Biochemist: What surface does this 70-residue minibinder cover on Na(+)-translocating NADH-quinone reductase subunit B from Alteromonadales?

Target sequence: MEVTMQLSEIKLAISQQTKHPTIISYADSNHYLLGVEDLRGNFYSVRNKAGKQLSLHSIKQAEVLLKQQGIHYAMIEIQTAYDEMIGNSSASHYHYRVEF

Starting binder: DEEESSELYRRRRRRLERFLEVIRELYEASSKSQRKEVRDIFLSFAKKNAKSLSKELKKLLYDFYNRLFN

Predicted structure:
């Protein structure tokens, strides 16, 4: 079974209301990942033909791509590593719905 | 120890600055009505980390807040 998701597949994937378009920001990188997240929190990244994850440099870039697919919202997941650096017992993950 | 302490501070500062840049991008990407939620995310982070932030990093957060949300 192939687990590759292409950009054009996002609209169908979210139509069943079991997945949401998702943009993930990692604290230790200068880029974003684009894909879908299911109701259990599994993330399915968009990949190019070579099988590499689509990597974006801004939220705006992701919005443009999603708009091209007829999608006008996304969930933003922010993973901050600051809590880990200071020894806190819980990492912070923030979820935010952006409409565009 | 001093070199290690400076390196730890620089890592913490870089990660904080990355978080703030993401907040800025969220703010720019959000409608006016949604920007309150972006502010709430920032304040939640600041409150959770208040006791562990150095004086310098607290000032960075304060200046960021005033520039973006005020």
């Amino acid at each position: 079974m192939e687990v590759t998701m292409q950009l054009s597949e996002i609209k169908l994937a979210i139509s069943q209301q079991t997945k949401h378009p998702t943009i993930i920001s990692y604290a230790d990188s200068n880029h974003y990942l684009l894909g879908v997240e299911d109701l259990r929190g599994n993330f399915y990244s968009v990949r190019n033909k070579a099988g590499k994850q689509l990597s974006l440099h801004s939220i705006k870039q992701a919005e443009v791509l999603l708009k091209q697919q007829g999608i006008h919202y996304a969930m933003i997941e922010i993973q901050t590593a600051y809590d880990e650096m200071i020894g806190n017992s819980s990492a912070s993950h923030y979820h935010y719905r952006v409409e565009f | 120890d001093e070199e290690e302490s400076s390196e730890l501070y620089r890592r913490r500062r870089r990660r904080l600055e990355r978080f703030l840049e993401v907040i800025r991008e969220l703010y720019e990407a959000s409608s006016k009505s949604q920007r309150k939620e972006v502010r709430d995310i920032f304040l939640s982070f600041a409150k959770k980390n208040a006791k562990s932030l150095s004086k310098e990093l607290k000032k960075l957060l304060y200046d960021f807040y005033n520039r973006l949300f005020n």

Structural biologist: It covers a set of strands and neighboring loops rich in tyrosine and isoleucine. Binder helix 1 lies across the target's Y32, I59 and I78, while helix 2 follows the strand bearing Y94 and Y96. All structures and binding outcomes here are computed, with no experiment behind them.

Biochemist: Call the best design so far the parent at each step. Is the binder substitution V22A predicted to gain or lose affinity?

Structural biologist: Likely to lose it, so the parent stays. V22, in helix 1, nestles against the target's S25, Y32 and I78. The alanine variant has no reliable pose, perhaps because a single methyl group underfills that space.

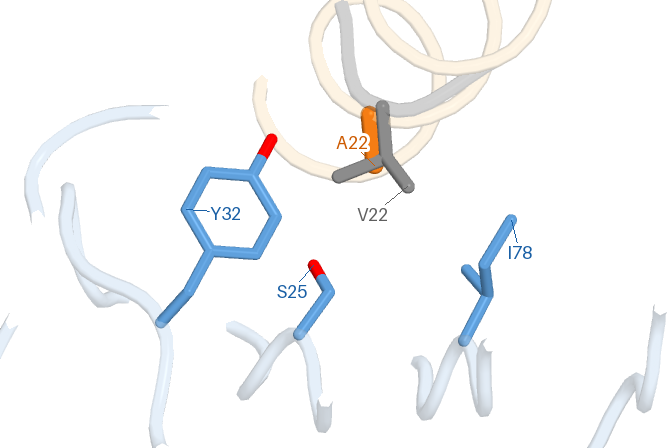
V22A beside target S25, Y32 and I78, with the old side chain gray, the new one orange and target residues blue. The close-ups each come from a single predicted structure, whose polar contacts are dashed; some don't hold up in repeat predictions, and the text doesn't count them.

Biochemist: Would V38L bind any differently from the parent?

Structural biologist: Yes, more strongly by prediction, and it is carried forward. Both side chains reach from helix 2 to target Y96; the longer leucine may fit the ring more snugly.

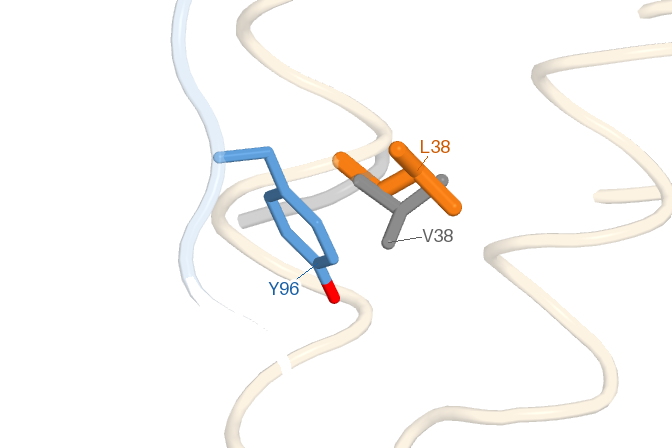
V38L with target Y96.

Biochemist: Any binding penalty from F45Y?

Structural biologist: None; it's a predicted bonus and joins the parent. This helix 2 ring still rests on target T80 and Y94, and its backbone now hydrogen-bonds to Y94. Binder Q34 also gains packing against target Y96, suggesting that the helix settles differently.

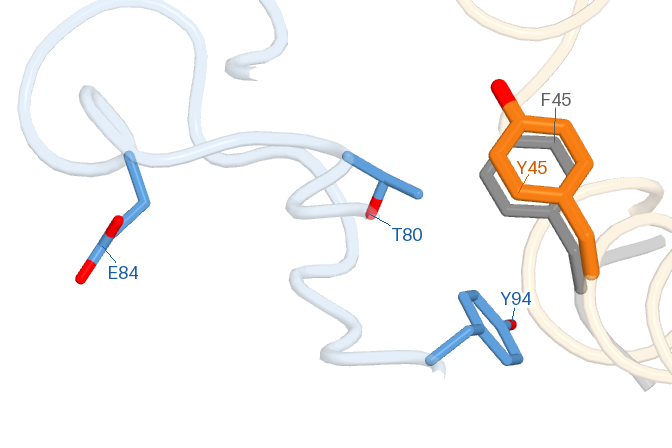
F45Y with target T80, E84 and Y94.

Biochemist: Is K48Y expected to gain or lose affinity?

Structural biologist: Likely neither, so the parent keeps lysine. This helix 2 position trades a hydrogen bond to target S92 for packing against A91, while binder S44 engages target Y94. These changes may offset one another.

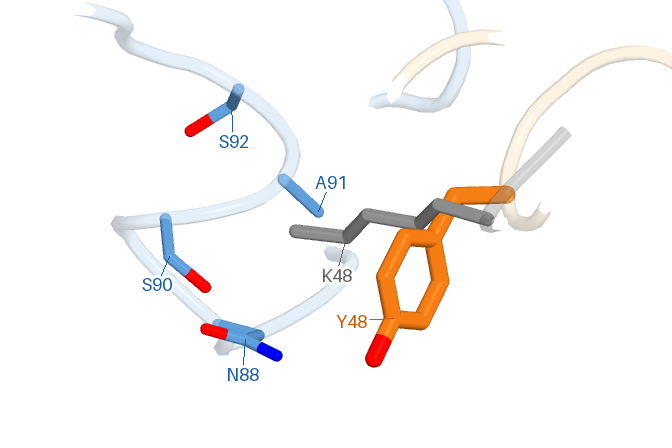
K48Y with target N88, S90, A91 and S92.

Biochemist: Would V22T change binding?

Structural biologist: Yes, it is predicted to weaken it, and valine stays. Threonine hydrogen-bonds to target S25 and still touches I78, but loses Y32; binder R18 picks up target A27. Taken with alanine, this suggests the site needs both valine's bulk and its nonpolar surface.

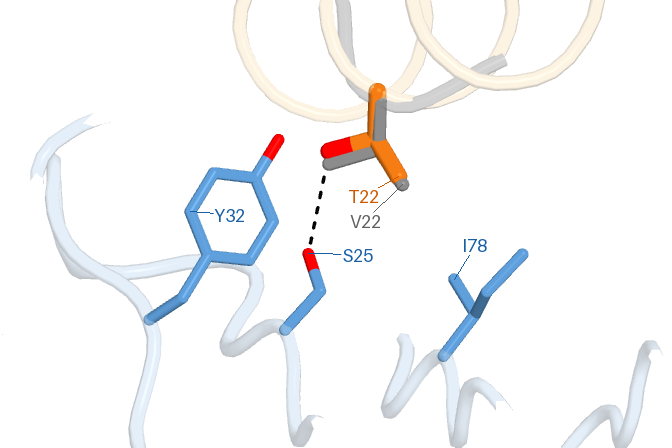
V22T with target S25, Y32 and I78.

Biochemist: Any penalty from R12G with E25V?

Structural biologist: Yes, a large predicted one, so both are dropped. In the parent's helix 1, R12 has no lasting target contact, whereas E25 hydrogen-bonds to target Y32 and lies against Y32, S58 and I59. The variant cannot be placed reliably. Valine cannot make that bond, and glycine may loosen the helix, but this step doesn't separate them.

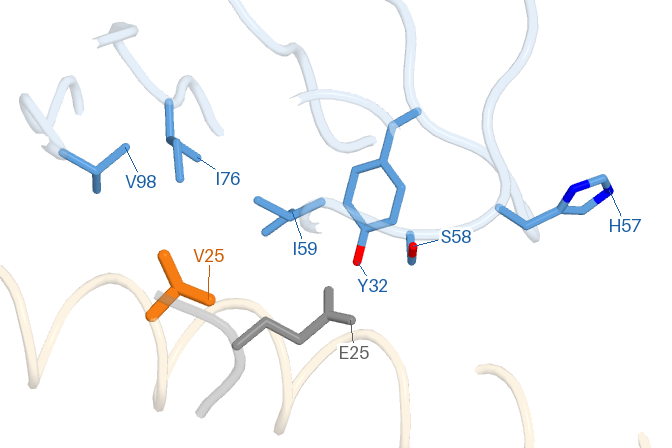
E25V with target residues including Y32, S58 and I59.

Biochemist: Is L38R with N49H predicted to gain or lose affinity?

Structural biologist: The predicted loss is large; neither is kept. In helix 2, L38 leans on target Y96, while N49 has no consistent partner in this parent. No dependable pose emerges for the pair. Charge at a hydrophobic contact is a plausible cause, though histidine may contribute.

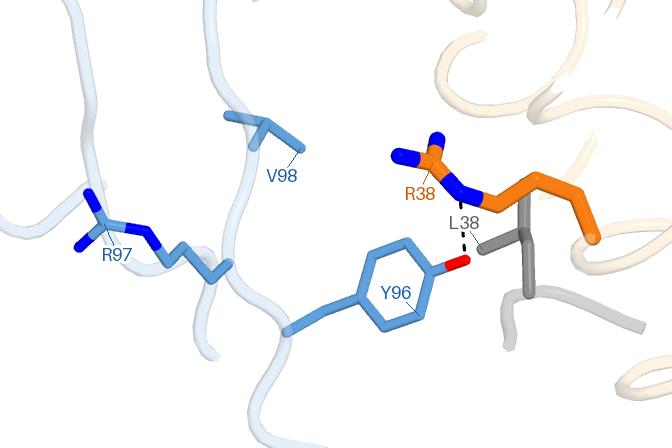
L38R with target Y96, R97 and V98.

Biochemist: Would Q34E bind any differently?

Structural biologist: Yes, far more weakly in the model, so glutamine stays. This helix 2 residue keeps its backbone hydrogen bond to target Y96 but stops packing there, and exchanges a bond to the target's R97 backbone for one to E99's. Binder R15 also shifts its contacts. Placing negative charge near target E99 may be costly.

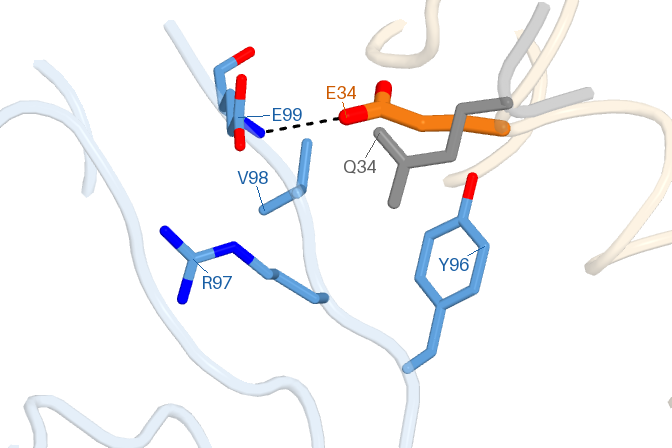
Q34E with target Y96, R97, V98 and E99.

Biochemist: Any binding cost from R12K with S44D?

Structural biologist: None; the pair is a predicted gain and makes the new parent. Position 12, in helix 1, still lacks a stable target contact. In helix 2, S44 only grazes target Y94, whereas D44 packs against it and forms a hydrogen bond. Binder K48 loses its bond to target S92. Aspartate offers the more visible explanation, but neither substitution is tested alone.

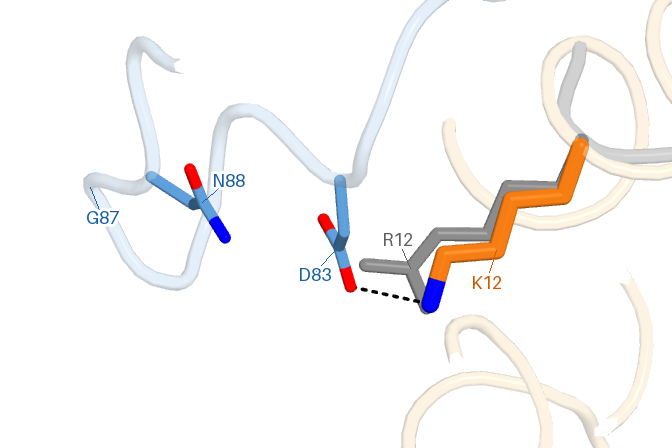
R12K with target D83, G87 and N88.

Biochemist: Is L38Y expected to gain or lose affinity?

Structural biologist: Likely to lose a great deal, so leucine remains. Leucine sits against target Y96, but the tyrosine variant finds no convincing placement. Its rigid ring may be too bulky for the space beside helix 2.

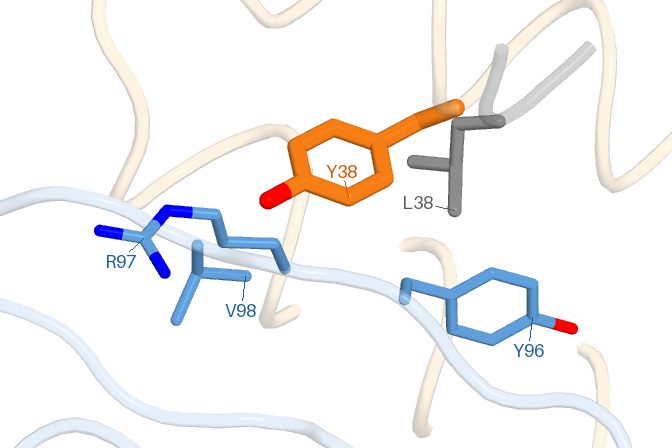
L38Y with target Y96, R97 and V98.

Biochemist: Would L16V alter binding?

Structural biologist: No, predicted binding is essentially the same, and the parent stands. Neither side chain at this helix 1 position makes sustained contact with the target.

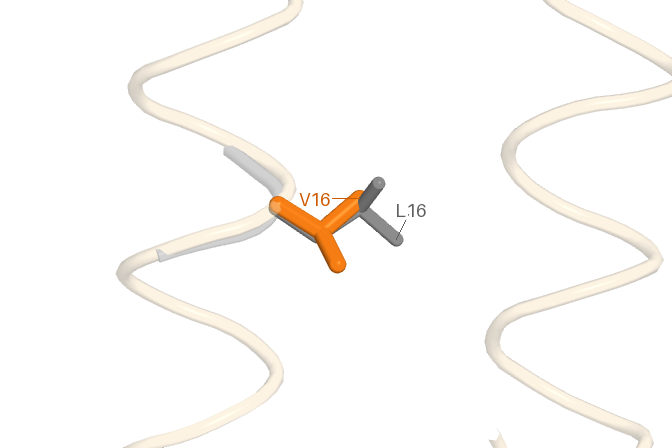
L16V, with no target residue near enough to draw.

Biochemist: Any penalty from Q34F?

Structural biologist: Yes, a large computed penalty, and it is discarded. Q34 ties helix 2 to target Y96 and the R97 backbone through hydrogen bonds; with phenylalanine, the pose is uncertain. Together with glutamate's result, this suggests a need for a neutral side chain that can donate a hydrogen bond.

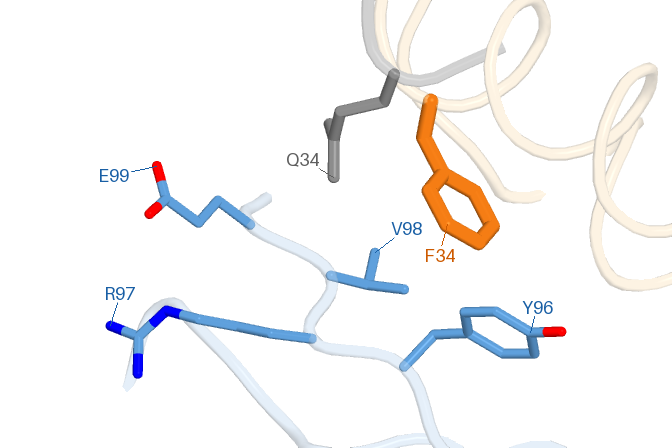
Q34F with target Y96, R97, V98 and E99.

Biochemist: Does predicted affinity rise or fall with F42V?

Structural biologist: Neither; it is expected to hold, and the parent is retained. Although position 42 is in helix 2, neither residue steadily touches the target, which may explain the tolerance.

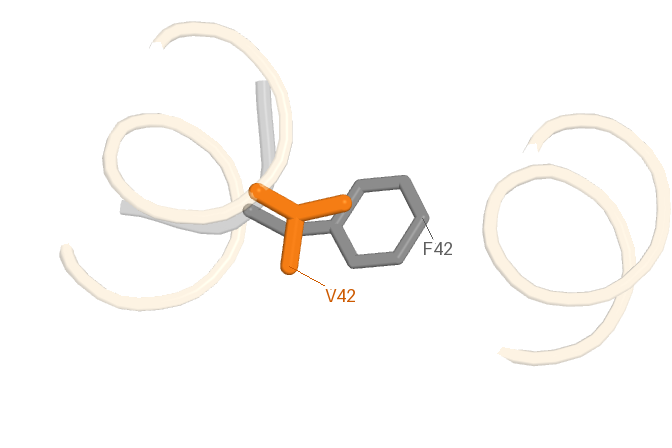
F42V, with no target residue within drawing range.

Biochemist: Would R18Q with E37Q bind differently?

Structural biologist: Yes, more weakly by prediction, so neither carries forward. In helix 1, Q18 keeps arginine's hydrogen bonds to target S25 and the S29 backbone, loses N30 and H31, and adds bonds to the Y26 and D28 backbones. Position 37, in helix 2, touches target Y96 either way. Elsewhere, binder E25 gains a bond to the target's I59 backbone, while binder R15 and L26 lose packing against target A27 and I78, respectively. Lost packing may outweigh the added bonds, but neither substitution can be singled out.

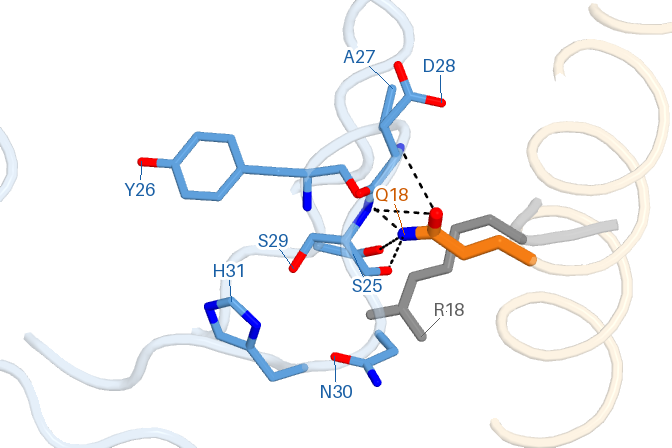
R18Q with the target stretch from S25 to H31.

Biochemist: Any penalty from S33G with Y62K?

Structural biologist: None predicted, and no bonus either, so the parent is unchanged. Position 33 in helix 2 and position 62 in helix 3 have no persistent target contacts before or after.

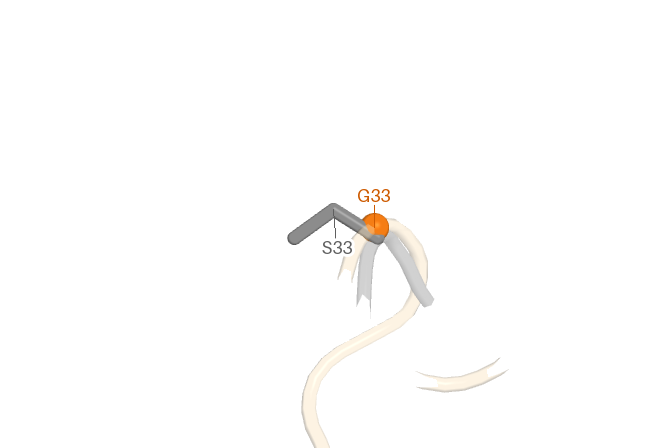
S33G, with no target residue close enough to show.

Biochemist: Is L38K predicted to gain or lose affinity?

Structural biologist: Likely to lose it heavily, so leucine is kept. Leucine's contact from helix 2 to target Y96 gives way to an unresolved pose. Here the charged residue comes alone, strengthening the inference that this site prefers a medium-sized hydrophobic side chain.

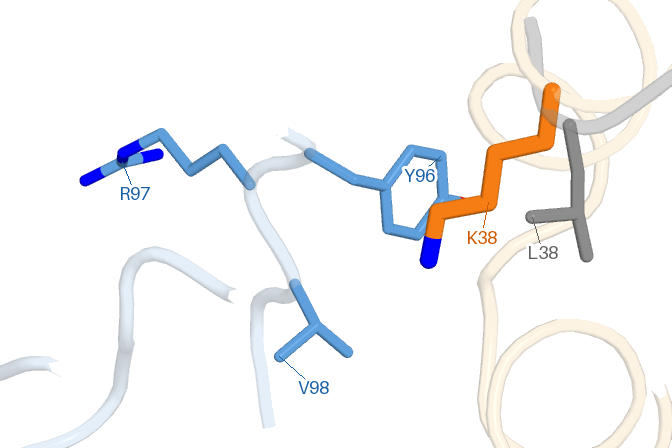
L38K laid onto the parent's pose, with target Y96, R97 and V98.

Biochemist: Which design is best overall?

Structural biologist: The one carrying R12K, V38L, S44D and F45Y. Its interface is confidently modelled, and it is predicted to bind far better than the starting design.

Final binder: DEEESSELYRRKRRRLERFLEVIRELYEASSKSQRKELRDIFLDYAKKNAKSLSKELKKLLYDFYNRLFN

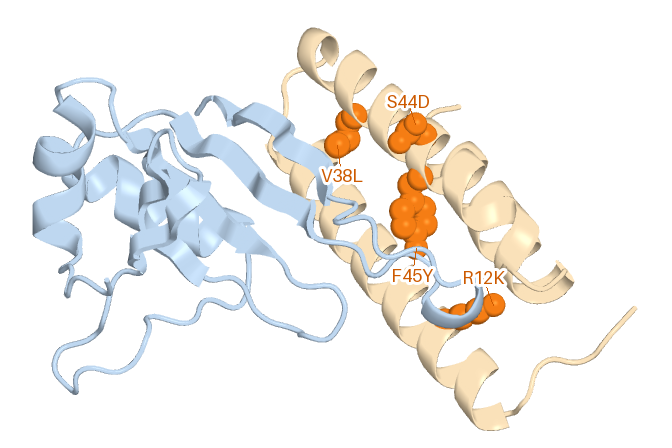
The final complex, with the target pale blue, the binder pale orange and side chains that differ from the start as orange spheres.

Biochemist: What does this target want from a binder?

Structural biologist: The predictions favor a fitted hydrophobic center bordered by polar contacts. On binder helix 1, F19, V22 and L26 gather around target I78, with valine preferred to alanine or threonine at 22. Binder R15 forms a salt bridge with target D28, R18 bonds to the backbone of the target's S29 loop, and E25 bonds to target Y32. Keeping R18 and E25 looks prudent, though both are changed only in pairs.

On helix 2, the predictions favor a neutral amide at 34 for the target's backbone and leucine at 38 against target Y96. Binder I41 spans target Y94 and Y96, and that Y94 is also met by tyrosine at 45 and aspartate at 44, the latter favored in combination with K12. The predictions argue against shrinking 22 or making it polar, putting an acid or aromatic ring at 34, and placing positive charge or a bulky ring at 38.